The target is a response regulator receiver domain protein from Planctomycetes bacterium Pan216: MSHWILVVDHQPRSRHLLREELERDFHVVAPESGRAARRLLEDMIFDLAIIDMRLPDVNVPEWLDDIGDHTAFFALADEGELVSASHILLDALHYGAERVFEKNVPAHYILDSVRAYFESDCFADRQACRKVPMRFVQKHAACV

The starting binder is a nanobody: EVQLVESGGGLVQAGGSLRLSCVASGIDISDHLIAWYRQPPGNERDWVATIHGGFTFYADSVKGRFTVSRDNAKNTLYLQMNSLEPEDTATYYCWDAYKDIWGQGTLVTVSS

In silico complex, binder last:
Amino acid sequence: MSHWILVVDHQPRSRHLLREELERDFHVVAPESGRAARRLLEDMIFDLAIIDMRLPDVNVPEWLDDIGDHTAFFALADEGELVSASHILLDALHYGAERVFEKNVPAHYILDSVRAYFESDCFADRQACRKVPMRFVQKHAACV
Amino acid sequence: EVQLVESGGGLVQAGGSLRLSCVASGIDISDHLIAWYRQPPGNERDWVATIHGGFTFYADSVKGRFTVSRDNAKNTLYLQMNSLEPEDTATYYCWDAYKDIWGQGTLVTVSS
């Protein structure tokens, strides 16, 4: 059965190229905004998200903290004027990214990495746990 | 001037059927993820159903009773609602996830 991937990248050209490459093997949903992507994760289940660390309408580090271990994700970053892509990608790994990429890598490289991820023991371990949309995730009450 | 316009709402007795339409203009929605949501009076907007490509997904509360479909030639999404219950009373909205746009909504009232 083909897997479902959420691609979150506000830049039209990179979003289009990545969507087209991944659609060769997978079901891809590629909203134009981070806000729509957050709603999709609240209401639907994806096997993987691919998230640009810089979105104009969402604080990505804060969003990734909310996601936690709920949805596996890969992170993309461009070289910034003040902060290198390497620093941004190290932060993404700290937030639990499964893989990280500089945004300008060829889309086929990301496709190969997605294929490898879905064949990995890490993905198999996640599939052993039943998933629900984020809106159904119970907050664990403090013992109070 | 991109917009989605819902229609087909109204008053119906429990057990009845109703078909909603969502017509898109200014954009082609044929390859978009489109969803139906509903907002019961005084409550938050709830997800109902999604269509993307040939795949459809439904909230548990409507499975087997509601069917979403798309007519790409008419740039239109449909929600067929059967075996309606009073709990289905709500304003129904369509949402284009790619553009993040909502329709104005159409009211469905189900009387007992």

The site on the target combines strand residues W4, H27 and V29, a loop from A30 to S33, and a helical stretch carrying R35, A36, R39, L40 and D43, followed by M44. Numbering runs sequentially along each chain, not by an antibody scheme. All structures and binding outcomes here are computer predictions, not measurements.

What happens when the binder's CDR3 takes Y98F and D100P? Y98 lies against the target's V29 and A30 and hydrogen-bonds to nearby backbone, while D100 forms a salt bridge with target R35 and touches A36. Predicted binding is far weaker, and no reliable pose emerges. Losing the hydroxyl, losing the charge or constraining the loop with proline could each be responsible.

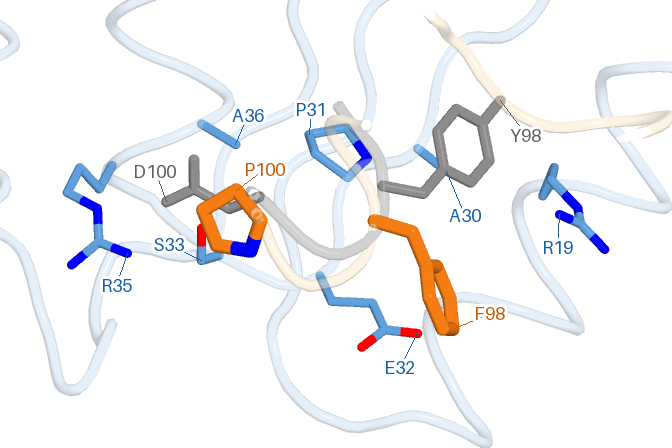
Y98F and D100P laid onto the earlier design's pose near target A30, E32 and R35, with old side chains gray, new ones orange and target residues blue. Only one of the repeated predictions is pictured each time, with dashes for its possible hydrogen bonds; the discussion ignores those that don't recur across predictions.

How does the starting design respond to D31Y and H52Y? D31, in CDR1, only grazes the target's R19, and H52, in CDR2, rests on W4 and V29. This candidate ranks worse. Y31 finds no lasting partner. Y52 keeps the packing and adds a hydrogen bond to the target's V28 backbone, but binder Y98 loses its contact with V29 and its bond to A30, suggesting that the larger ring disturbs its neighbor.

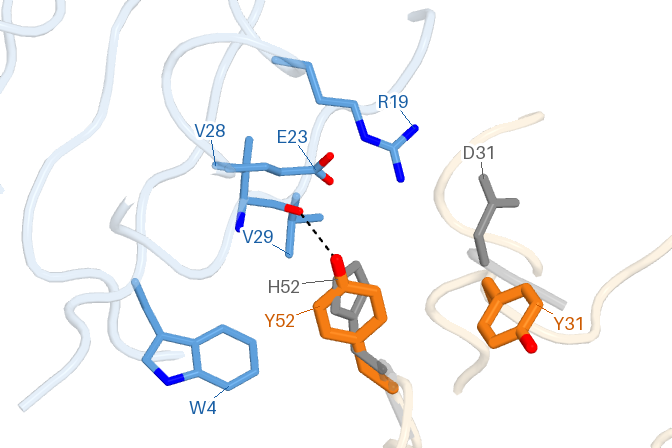
H52Y and D31Y with target W4, R19, V28 and V29.

What about F57N with Y98Q? F57, in CDR2, covers the target's W4 and M44, and Y98 sits by V28, V29 and A30. The result is a predicted gain, and both mutations are carried forward. N57 makes no steady contact, while Q98 hydrogen-bonds to the A30 backbone, keeps the main-chain bond with E32 and now packs against that residue. A slim polar side chain may suit this loop better, although either mutation could supply the gain.

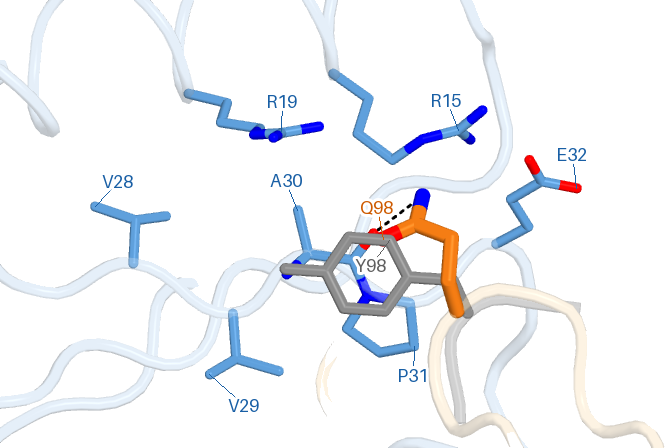
Y98Q beside target V29, A30, P31 and E32.

How do A35M and F55W affect this new design? The binder's A35, in CDR1, just brushes target M44, and F55, in CDR2, lies against W4 and H27. The pair is expected to reduce affinity. M35 reaches L40 and M44, but binder L33 loses both, so the methionine seems to displace existing packing. W55 touches only W4, and Q98 loses its bond to A30.

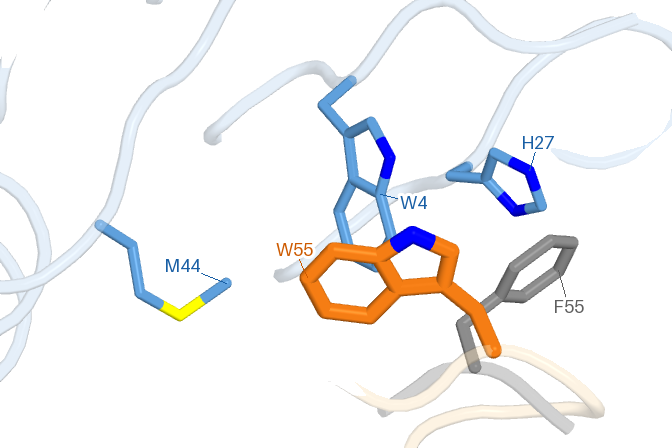
F55W near target W4, H27 and M44.

Where do L33S and W95Q leave the complex? The binder's L33, in CDR1, contacts target V29, L40 and M44, while W95, in CDR3, spans A36, R39 and L40. They are predicted to destabilize it severely, leaving no trustworthy pose. Smaller polar side chains probably cannot cover the hydrophobic patch around L40.

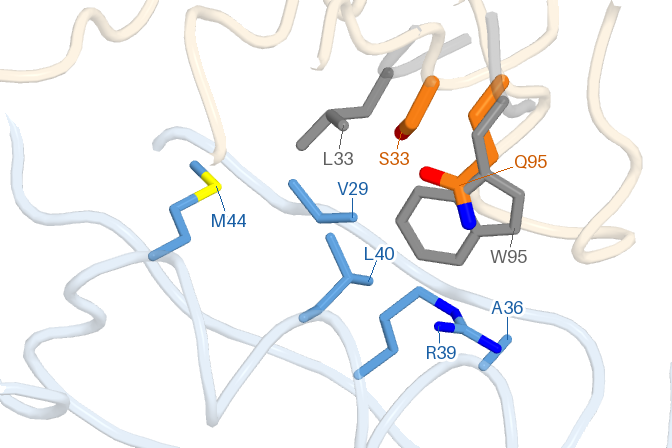
L33S and W95Q facing target V29, A36, R39, L40 and M44.

What follows from F55L and D100Y? F55 meets the target's W4 and H27, and D100 pairs with R35. The candidate ranks far worse than the best design so far and cannot be placed with confidence. Leucine lacks an aromatic face and tyrosine lacks a negative charge, and either absence could matter.

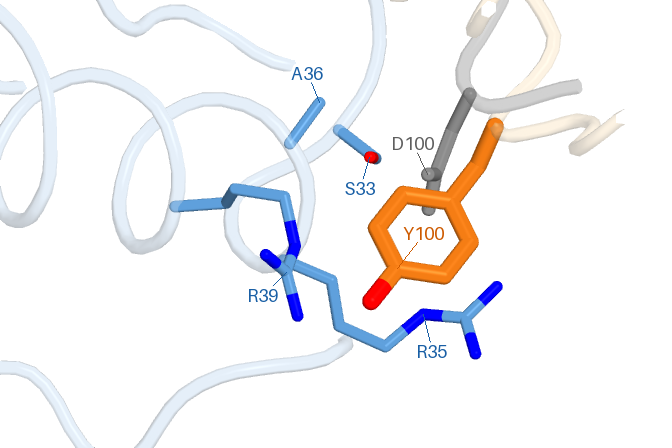
D100Y near target S33, R35, A36 and R39.

How do D31G and T50V fare? D31 is at the fringe, by target R19, and T50, in CDR2, touches M44. Predicted binding is weaker. G31 has no stable contact, and V50 still touches M44, so the contacts offer little explanation.

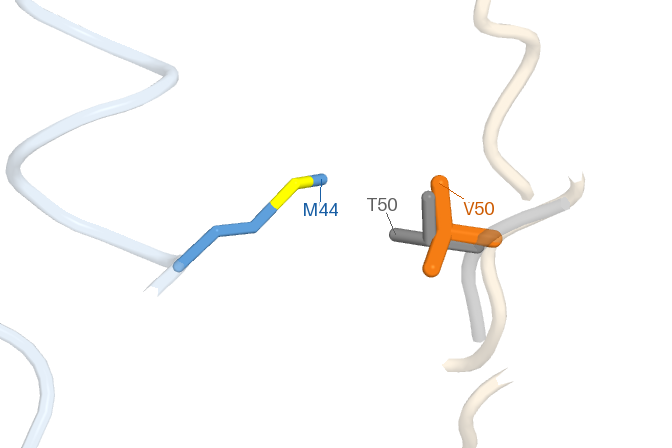
T50V next to target M44.

What is the effect of T50H with H52V? In the best design so far, T50 rests on the target's M44 and H52 on W4. This combination is expected to enhance affinity, and both mutations are kept. H50 and V52 have the same partners as before. A ring beside the methionine and a compact hydrophobic group beside the tryptophan may fit more snugly, but their contributions cannot be separated.

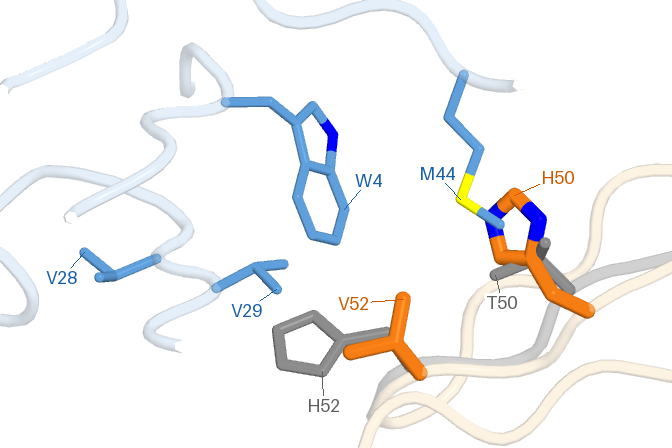
H52V and T50H with target W4, V29 and M44.

What if H50T and Q98Y restore two starting residues? H50 contacts target M44, while Q98 bonds to the backbone of A30 and E32 and packs against E32. A large predicted loss follows. T50 still meets M44. Y98 touches R19, V29 and A30 and retains the main-chain bond to E32, but lacks the A30 bond and the E32 packing. This supports H50, Q98 or both, and shows that touching more residues need not help.

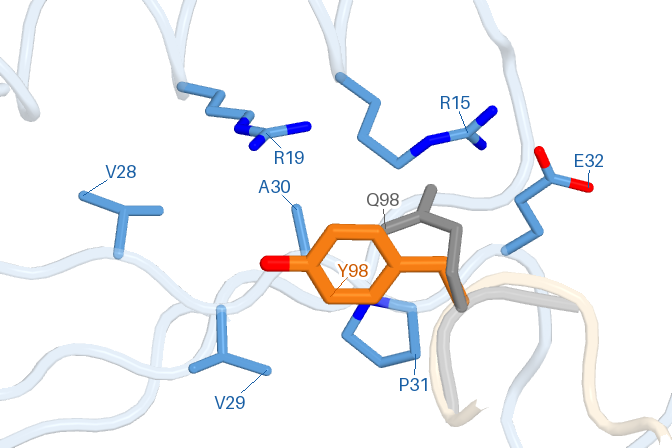
Q98Y among target R19, V29, A30 and E32.

How does CDR2 respond to V52I and F55G? V52 and F55 both lean on the target's W4, with F55 also reaching H27. The candidate ranks far worse. I52 stays on W4, whereas G55 has no persistent contact. Removing the ring is the likelier cause, though the extra bulk at 52 may contribute.

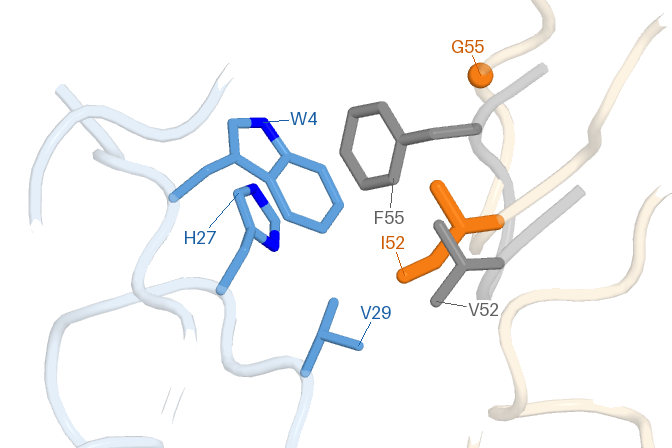
V52I and F55G near target W4, H27 and V29.

What comes of F55K and K99G? F55 sits on the target's W4 and H27, and K99, in CDR3, packs against E32 and forms a salt bridge with it. Predicted binding is much weaker, with no dependable pose. Giving up aromatic packing and a charge pair together probably weakens two separate parts of the interface.

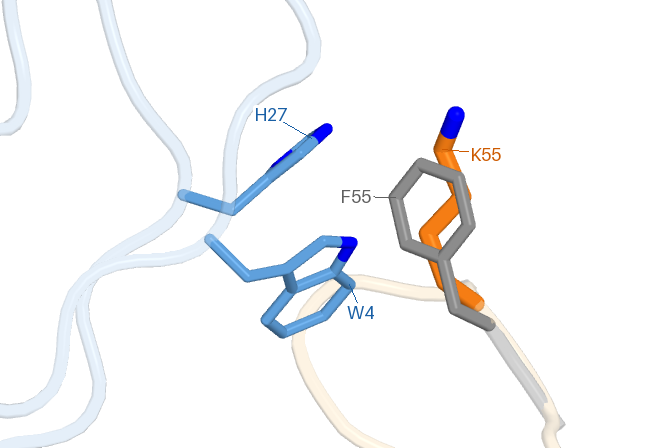
F55K beside target W4 and H27.

How are L33F and D100E received? Binder L33 nestles among target V29, L40 and M44, and D100 meets R35 and A36. These mutations are predicted to destabilize the complex greatly, and the pose is uncertain. Hydrophobicity and charge are preserved, but both side chains grow, which suggests that size matters at one or both positions.

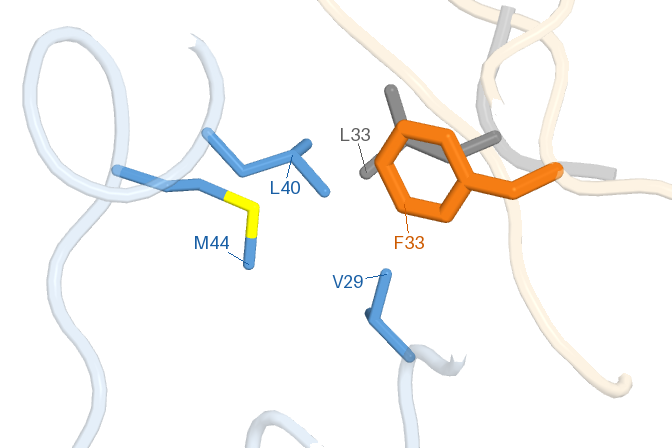
L33F facing target V29, L40 and M44.

What do F55D and A97N bring? F55 covers the target's W4 and H27, while A97, in CDR3, touches L40. They bring a heavy predicted loss and no convincing pose. Both put polar groups against largely nonpolar surfaces, where shedding water is likely to go unrewarded.

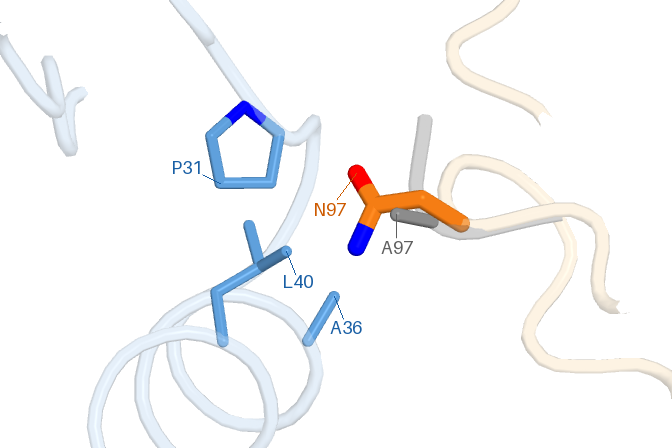
A97N near target P31, A36 and L40.

Where does a candidate with D31R and D100N rank? D31 lies at the edge of target R19, and D100 is paired with R35. It ranks far worse, without a reliable binding position. Asparagine keeps roughly the shape of aspartate but cannot form the salt bridge, and an arginine at 31 may be repelled by R19.

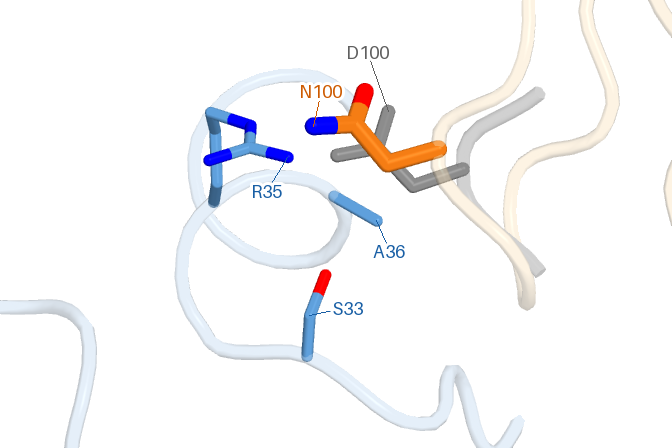
D100N laid onto the earlier design's pose near target S33, R35 and A36.

How does the interface respond to D31L and F55R? D31 makes only glancing contact with target R19, and F55 lies on W4 and H27. The pair is expected to reduce affinity sharply. L31 holds no steady contact. R55 keeps both partners and hydrogen-bonds to H27, and binder W47 gains contact with M44, but Q98 loses its A30 bond and E32 packing. The binder may shift in a way that costs CDR3 more than it gains elsewhere.

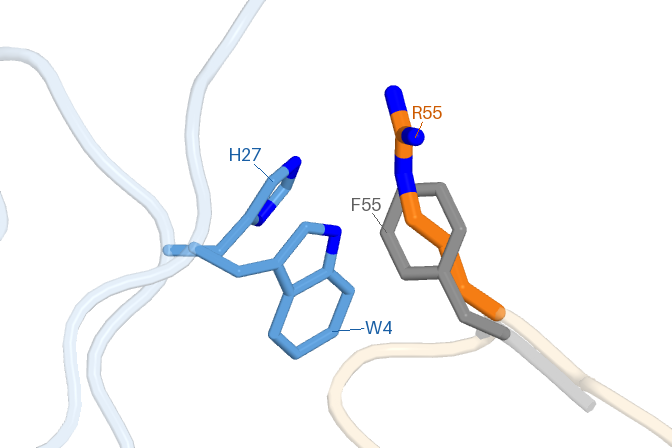
F55R with target W4 and H27.

The best design overall carries T50H, H52V, F57N and Y98Q. It ranks far better than the start, and its interface is predicted with confidence: EVQLVESGGGLVQAGGSLRLSCVASGIDISDHLIAWYRQPPGNERDWVAHIVGGFTNYADSVKGRFTVSRDNAKNTLYLQMNSLEPEDTATYYCWDAQKDIWGQGTLVTVSS

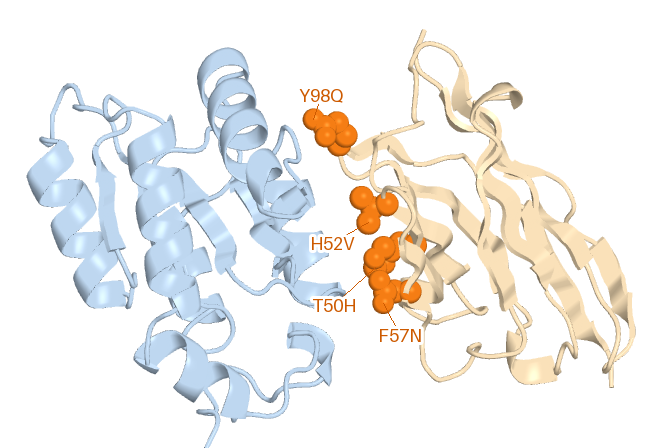
The whole final complex, with the target pale blue, the binder pale orange and side chains that differ from the start as orange spheres.

For this target, the predictions favor close-fitting hydrophobic packing flanked by charge pairs. The binder's L33, W95 and small A97 cover the patch around target L40, with H50 on M44. Compact V52 and aromatic F55 meet W4, whereas position 57 can do without a ring. In CDR3, polar Q98 bonds to the target's loop backbone, positive K99 pairs with E32, and short, negative D100 pairs with R35. Framework residues Y37, W47 and W102, never varied here, complete the contact with R39 and D43.

The predictions disfavor replacing F55 or D100, and even the peripheral D31, since every candidate that does so ranks lower. They also weigh against polar groups on the L40 patch and extra bulk that displaces L33 or crowds position 98. Because the mutations all come in pairs, these preferences for individual positions remain inferences.